# Side-chain changes in a nanobody against ribosomal protein L7ae

The target was the 50S ribosomal protein L7ae from Oscillospiraceae.

Target sequence: MMSYSKCAVKIMDKVYKALGLAKRAGKVKSGEKNCKDAIISGMAYLVILAEDISKNTHKNITDSCKYYNVEYVTFGNMLNLGHAIGNDFNACVAVCDEGLAGLVKKNLLQI

Starting nanobody, numbered sequentially rather than by an antibody scheme: QVQLVESGGGLVQPGRSLRLSCAASGYDVEYYIMAWYRQAPGKQRELVASIFFPFETVYADSVKGRFTISRDNGKNTVYLQMNSLKPEDTAVYYCNVVFSDYWGQGTQVTVSS

This is the structural model for those sequences.
């Protein structure tokens, strides 16, 4: 399990806020099945996986991302990822709009 | 337990090349944003380059076209190829898992005549 720094929490909040914006725009698919469907269908531009998901779920989603050439990253945890998009918990989030995926990536890369 | 070990630093003449390595253990570099930072004497630590899947990379303006970040997932290692080195590149270079407290101990790069 990756330990996130306290100094990075404010910047991590910007990532969560960008995901919330994408959710409000109707451009998010959430959960393992919906993310995989979005990856396979070409709808997904970026996939965020929570750090604390099962190894099987992580492998299933990242293998699909690799096969379909979709960008992905492990970031945050299921609690915070779920809260960012209005859920209690969420294992993964697919951002299904190129511009909004760009915004999320800008915050992940801190540019 | 996460550990990052940098290597490959040294003293080189301007215009020469060095390749830095960051060997990671306790996690897979493939799934995270990995970065190189540097800190010159009297200056704040600055981002040099970062990478995540599949080949998304970001570079500081001062190193674009000269430095290349890469990774070898099989060796769980991140690299920084530094070409056309300048005295201004003199610094301690650190490998980091972005957003984490996991840092290497750093490797010194000195570029001087």
């Amino acid at each position: 399990m990756m330990s996130y720094s306290k100094c990075a929490v404010k910047i991590m909040d910007k990532v969560y806020k960008a995901l919330g914006l994408a959710k409000r725009a109707g451009k998010v698919k959430s959960g393992e099945k919906n993310c995989k469907d979005a990856i396979i269908s070409g709808m997904a531009y970026l996939v965020i996986l929570a750090e604390d998901i099962s190894k099987n779920t992580h492998k299933n989603i990242t293998d699909s991302c690799k096969y379909y050439n979709v960008e992905y990253v492990t970031f945050g945890n299921m609690l915070n990822l779920g809260h960012a998009i209005g859920n209690d918990f969420n294992a993964c989030v697919a951002v299904c709009d190129e511009g909004l995926a760009g915004l999320v990536k800008k915050n992940l890369l801190q540019i | 337990q996460v550990q990052l070990v940098e290597s490959g630093g040294g003293l080189v003449q301007p215009g020469r090349s060095l390749r830095l390595s960051c060997a990671a253990s306790g996690y897979d570099v493939e799934y995270y944003i990995m970065a190189w930072y540097r800190q010159a004497p009297g200056k704040q630590r600055e981002l040099v380059a970062s990478i995540f899947f599949p080949f998304e990379t970001v570079y500081a303006d001062s190193v674009k076209g000269r430095f290349t970040i890469s990774r070898d997932n099989g060796k769980n290692t991140v690299y920084l190829q530094m070409n056309s080195l300048k005295p201004e590149d003199t610094a301690v270079y650190y490998c980091n898992v972005v957003f984490s407290d996991y840092w290497g101990q750093g490797t010194q790069v000195t570029v001087s005549s």

All structures and binding effects described here were computed, and none of the binders was made or measured.

## Y32V

In the starting design, which served as the first template, Tyr32 of CDR1 packed against target Met2, Glu51 and Thr74 and hydrogen-bonded to Glu51. With valine in its place, predicted affinity fell sharply. The mutant could not be placed reliably on the target, probably because valine has neither the reach of the ring nor a hydroxyl for the carboxylate.

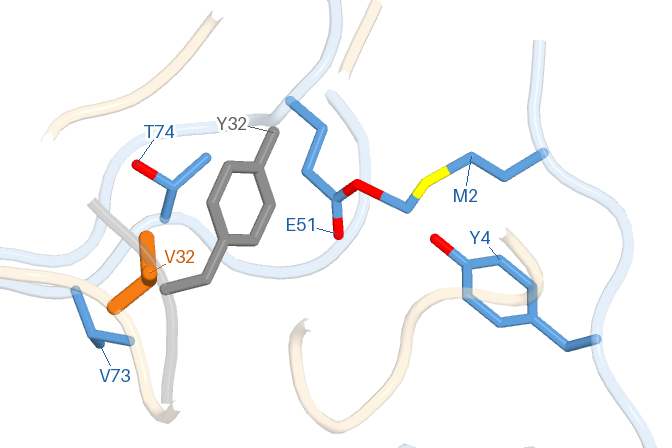
Y32V near target Met2, Glu51 and Thr74, with the old side chain gray, the new one orange and target residues blue. In every panel, a dashed line is a polar contact in that particular model; the discussion ignores those that don't recur across predictions.

## Y32Q + F53W

This mutant replaced Tyr32 together with CDR2 Phe53, which lay against target Glu71 and Tyr72. Predicted binding was much weaker, and no dependable complex emerged. Glutamine can donate hydrogen bonds but lacks an aromatic face, while tryptophan adds bulk; either change could have been responsible.

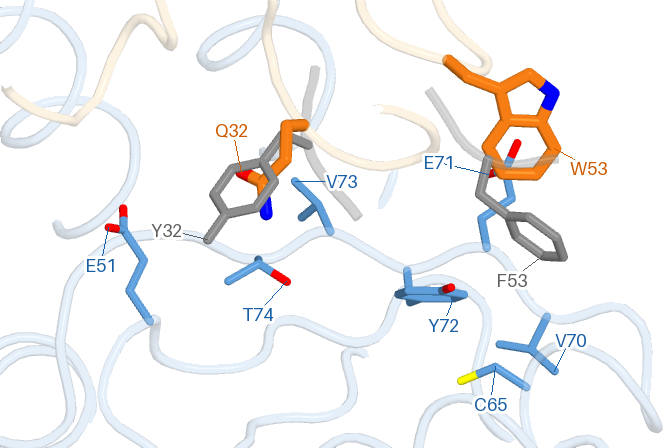
Y32Q + F53W with target Glu51, Glu71, Tyr72 and Thr74.

## E30M

Glu30 of CDR1 formed a salt bridge with target Lys66 and a hydrogen bond with target Tyr72. Methionine made the modelled interaction far weaker and left the binding geometry uncertain. Its uncharged thioether was presumably no substitute for a carboxylate serving two polar partners.

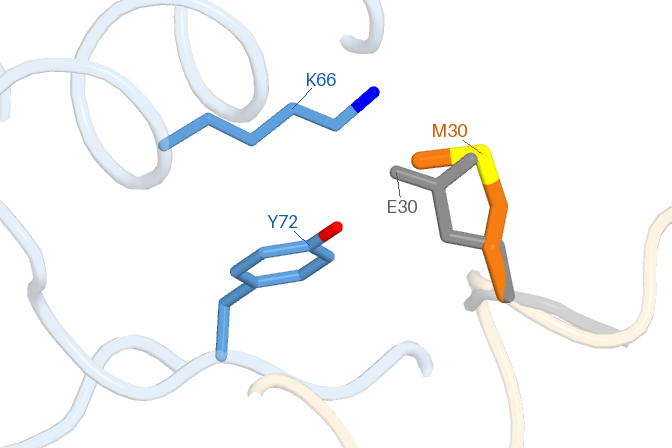
E30M, laid onto the template's pose, beside target Lys66 and Tyr72.

## Y32R + V98I

Here the loss of Tyr32 was paired with a change at CDR3 Val98, which only grazed target Leu108 and Gln110. The predicted effect was negative, and the mutant had no well-defined position on the target. Arginine could in principle pair with target Glu51, but this third mutant lacking Tyr32 again suggested a need for the ring, although the isoleucine may have contributed.

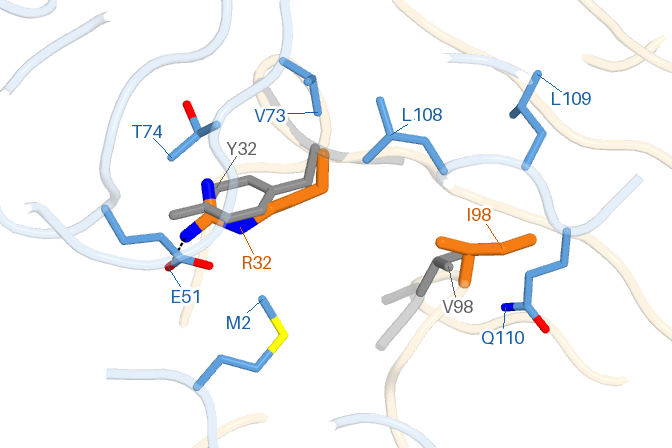
Y32R + V98I with target Met2, Glu51, Leu108 and Gln110.

## F53L

Binder Phe53, the ring resting on target Glu71 and Tyr72, was next changed alone, to leucine. Predicted affinity fell. No trustworthy structure was available to explain the loss, but hydrophobicity alone did not seem to be what this site required.

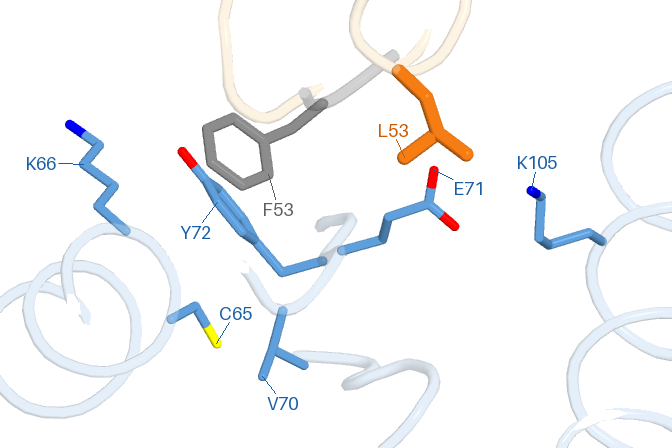
F53L beside target Glu71 and Tyr72.

## Y27G

Tyr27 of CDR1 had a single packing partner, Met2 near the target's N-terminus. Removing the side chain weakened predicted binding greatly, and the complex could no longer be modelled with confidence. Glycine probably uncovered the methionine and may also have loosened the binder's loop.

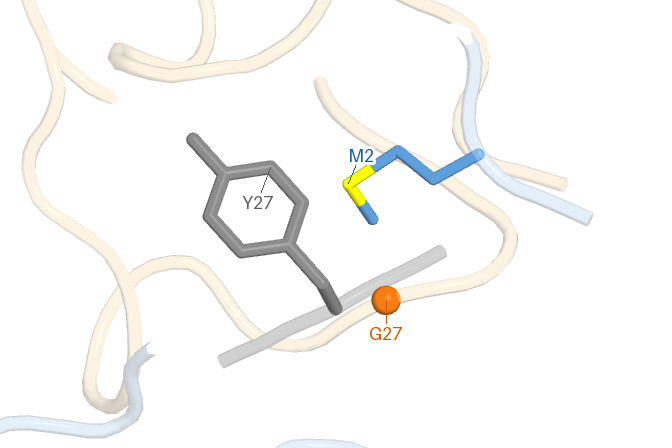
Y27G beside target Met2.

## Y27D + Y31F

The same Tyr27 was changed along with Tyr31 of CDR1, which packed against target His58, Thr62 and Tyr72 and shared a backbone hydrogen bond with Thr74. The modelled interaction became much weaker, with no reliable binding mode. Aspartate is a poor partner for methionine, so the loss of Tyr27 might have sufficed, but the cost of removing the Tyr31 hydroxyl was not isolated.

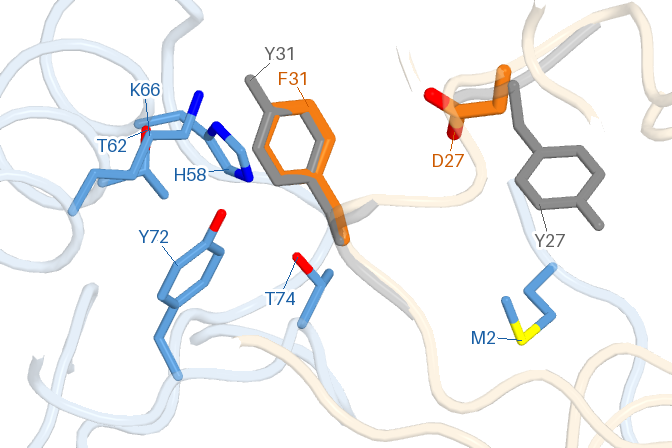
Y27D + Y31F with target Met2, His58, Thr62 and Tyr72.

## V98A

Binder Val98, in marginal contact with target Leu108 and Gln110, was trimmed to alanine. Predicted affinity rose, and this mutant became the template. Ala98 kept only a faint contact with target Gln110, so new packing by this residue did not explain the gain. A smaller side chain may have let CDR3 settle more easily.

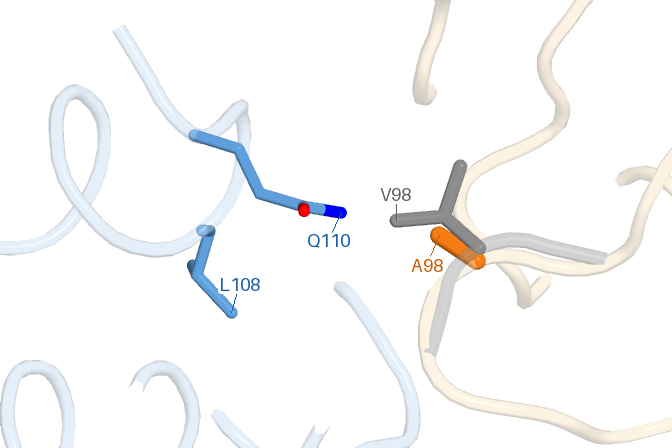
V98A near target Leu108 and Gln110.

## V58N

Val58 of CDR2 packed against target Leu109 and Ile111, at the end of the C-terminal helix and just beyond it. Asparagine had a strongly negative predicted effect, leaving the nanobody's placement unresolved. A polar amide pressed against these aliphatic side chains would probably shed water without gaining hydrogen bonds in return.

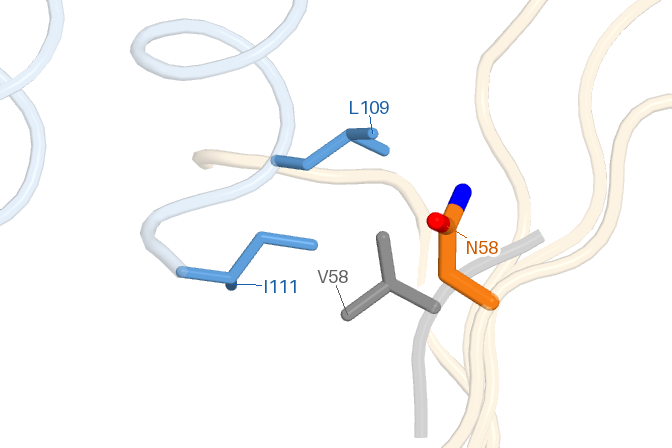
V58N beside target Leu109 and Ile111.

## F53D

In the current template, binder Phe53 packed only against target Tyr72. Predicted binding was far weaker with aspartate, and no credible complex was obtained. The change removed the ring and introduced a negative charge near target Glu71, where repulsion was a plausible penalty.

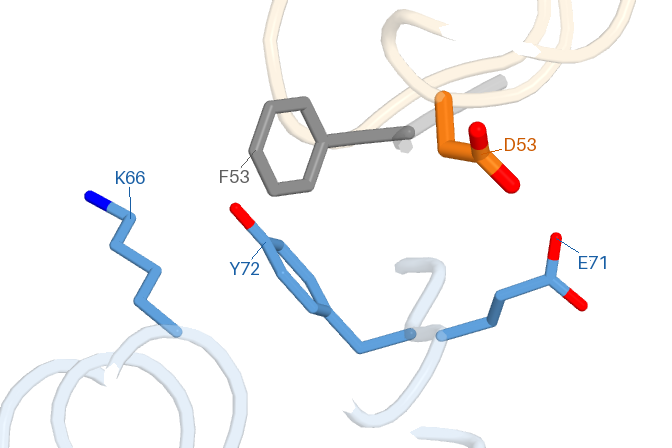
F53D near target Lys66, Glu71 and Tyr72.

## Y102I

Tyr102 of CDR3 rested on Met2 and Ser3 in the target's N-terminal loop. Its replacement by isoleucine weakened the modelled interaction. Ile102 scarcely reached target Met2; elsewhere, binder Tyr32 lost its packing and hydrogen bond with target Glu51, and binder Phe99 lost contact with target Tyr4. The tyrosine may therefore have helped hold this end of the interface in register.

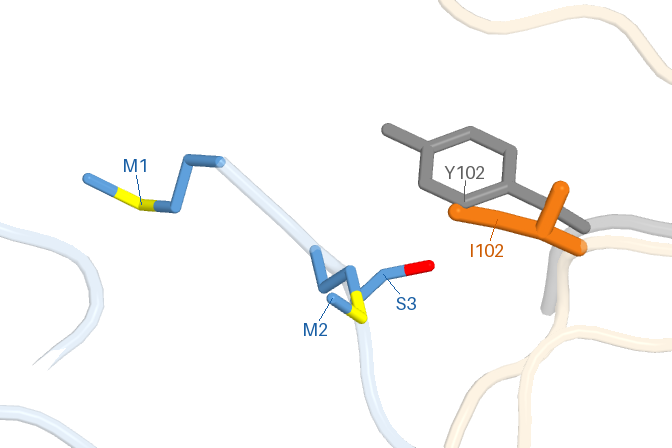
Y102I beside target Met1, Met2 and Ser3.

## A98L + F99N

Two neighbours in CDR3 were changed together. Ala98 merely brushed target Gln110, whereas Phe99 sat among target Tyr4, Ala8, Ile11, Met12, Phe75, Leu108 and Gln110, with a backbone hydrogen bond to Ser5. Predicted affinity dropped steeply, and the pose became indeterminate. Emptying this largely hydrophobic pocket was a likely cause, though leucine might also have crowded the loop.

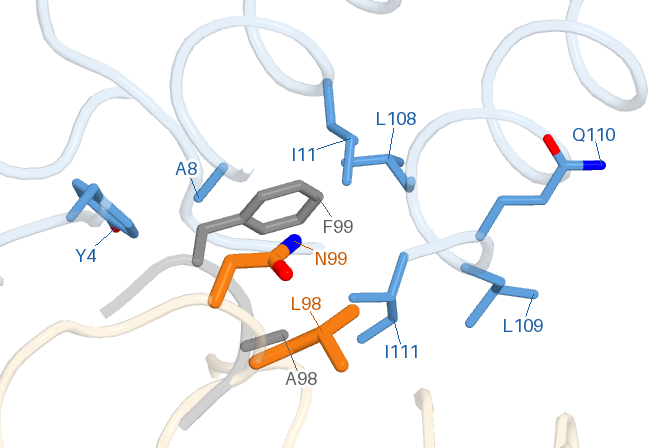
A98L + F99N with target Tyr4, Ala8, Ile11, Leu108 and Gln110.

## F99N

This mutant replaced the pocket-filling Phe99 while retaining binder Ala98. The predicted effect was again strongly negative, with no convincing arrangement of the two proteins. F99N was thus sufficient for a large loss, presumably because a small amide cannot fill a site lined with nonpolar side chains.

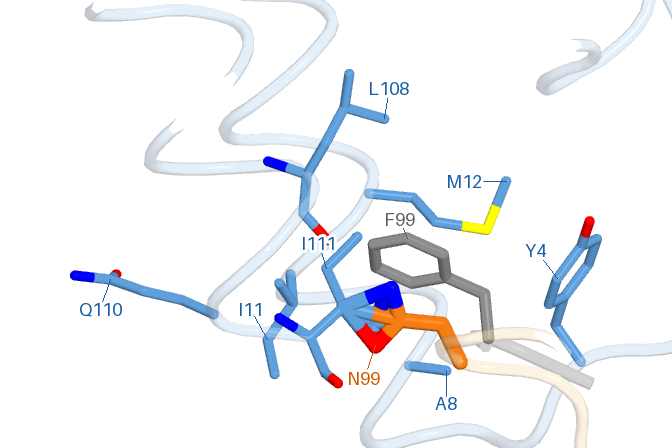
F99N among target Tyr4, Ala8, Ile11, Met12 and Leu108.

## I33V

Ile33 of CDR1 bridged Val73 on a target strand and Leu108 on the C-terminal helix. Shortening it to valine strengthened predicted binding, and the change was carried forward. Val33 kept only the contact with target Leu108, while binder Ser50 gained a hydrogen bond to the backbone of target Leu109. Removing one carbon may have allowed CDR2 a closer approach.

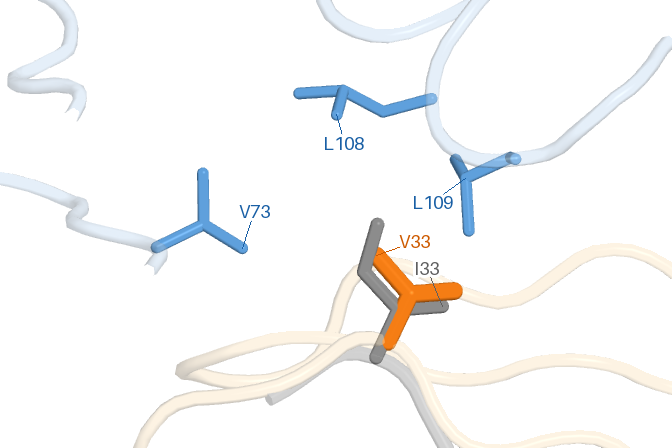
I33V near target Val73, Leu108 and Leu109.

## Y102F

Binder Tyr102, still lying on target Met2 and Ser3, was stripped of its hydroxyl. Predicted affinity fell. Phe102 retained the Met2 contact but not that with Ser3, and the backbone hydrogen bond between binder Phe99 and target Ser5 disappeared. Together with Y102I, this suggested that the whole tyrosine helped position the target's N-terminal loop.

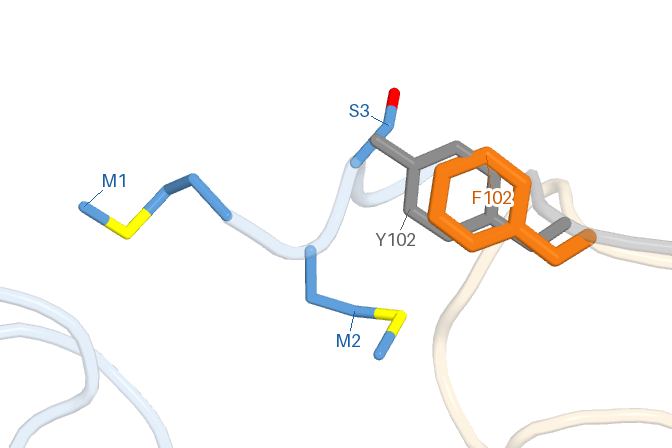
Y102F beside target Met1, Met2 and Ser3.

## F53N + E56S

In CDR2, Phe53 packed against target Tyr72. Glu56 contacted target Lys105 and Glu71, forming a salt bridge with the former but lying close to the like charge of the latter. With both replaced, the modelled interaction was much stronger, and the mutant became the template.

Asn53 packed against target Tyr72 and hydrogen-bonded to it, while Ser56 bonded to target Glu71 through both backbone and side chain. Binder Tyr31 also gained a hydrogen bond to target Lys66, and binder Phe52 reached target Leu108. Relief of repulsion probably outweighed the lost salt bridge, and a neutral amide may have offered bonding that leucine could not, without aspartate's charge. Neither change was examined alone.

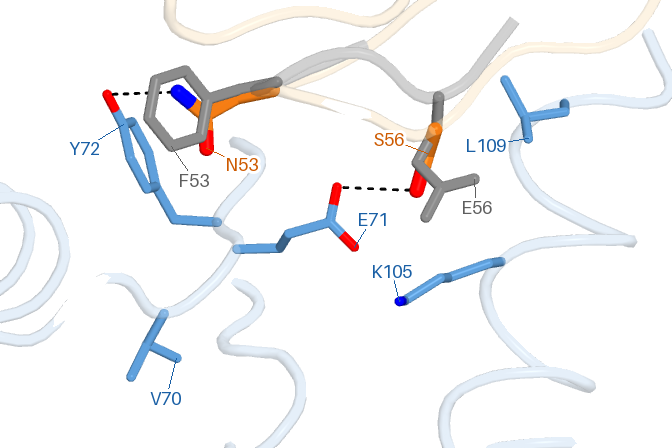
F53N + E56S with target Glu71, Tyr72 and Lys105.

## S100F

Ser100 of CDR3 made only glancing contact with target Ser3 and Ser5. Phenylalanine here made predicted binding far weaker. The ring packed against target Met2, Ser3 and Tyr4, and binder Tyr102 exchanged its packing on Ser3 for a hydrogen bond to that residue's backbone. However, the hydrogen bonds from binder Asp101 to target Ser5 and from binder Tyr31 to target Lys66 were lost. The added bulk apparently disturbed a better arrangement.

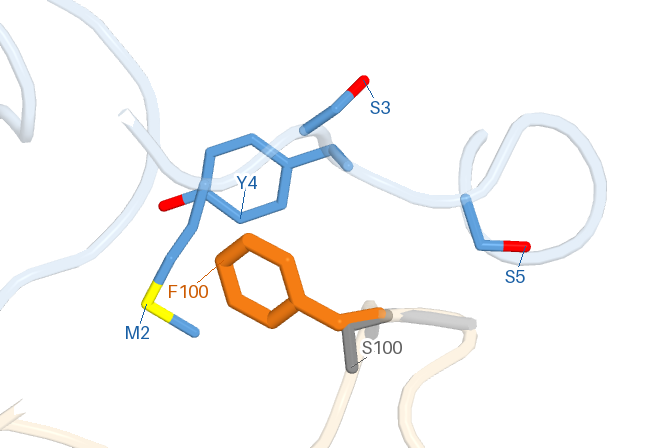
S100F beside target Met2, Ser3, Tyr4 and Ser5.

## P54R + V58G

Within CDR2, Pro54 packed against target Glu71 and Val58 against target Leu109. The predicted effect of changing both was positive, and the pair was kept. Arg54 hydrogen-bonded to target Asn69, while Gly58 only skimmed target Leu109 and Ile111. Binder Ser50 now packed against Leu109, and binder Asn53 gained contact with target Glu71 and moved its hydrogen bond to the backbone of target Tyr72.

Arginine may have suited the nearby acidic Glu71, and glycine, unlike asparagine, placed no polar side chain against the hydrophobic patch. Their contributions could not be separated.

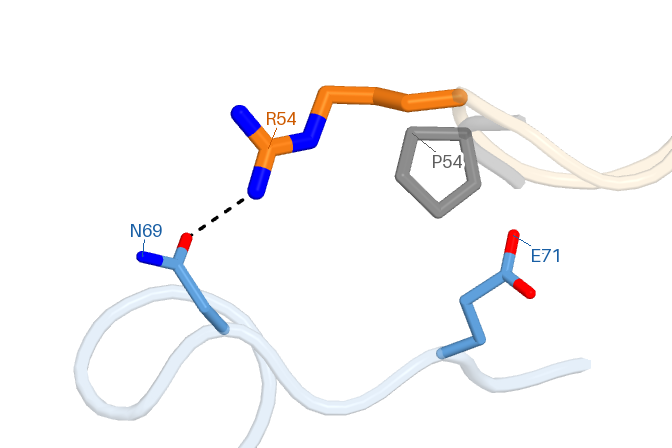
P54R, from the P54R + V58G mutant, near target Asn69 and Glu71.

## The resulting design

The best design overall carried I33V + F53N + P54R + E56S + V58G + V98A. Its predicted binding was much stronger than that of the starting nanobody, and its interface was modelled with confidence.

Final sequence: QVQLVESGGGLVQPGRSLRLSCAASGYDVEYYVMAWYRQAPGKQRELVASIFNRFSTGYADSVKGRFTISRDNGKNTVYLQMNSLKPEDTAVYYCNVAFSDYWGQGTQVTVSS

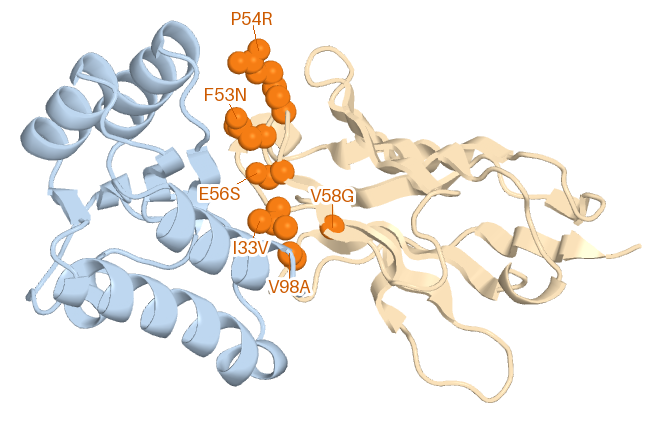
The whole final complex, with the target pale blue, the binder pale orange and side chains that differ from the start as orange spheres.

## What the predictions favored

The predictions favored an aromatic core: binder Phe99 in the pocket formed by the target's N-terminal region, Phe75 and Leu108, and binder Tyr27, Tyr32 and Tyr102 around target Met2, with Tyr32 also bonding to target Glu51. Binder Glu30 supplied a carboxylate for target Lys66 and Tyr72, supported by binder Tyr31. Binder Phe52, never varied, covered the surface around target Leu46, Val73 and the C-terminal helix.

Near target Asn69, Glu71 and Tyr72, the preferred CDR2 offered neutral or positive hydrogen-bond donors, namely Asn53, Arg54 and Ser56, although each arrived in a double mutant. Beside target Leu108 to Gln110, smaller nonpolar residues were favored at binder positions 33 and 98, and glycine was accommodated at 58 in combination with Arg54.

The predictions argued against replacing the aromatic anchors or Glu30, placing acidic side chains near target Glu71, setting an amide against target Leu109 and Ile111, and adding a bulky ring at binder position 100.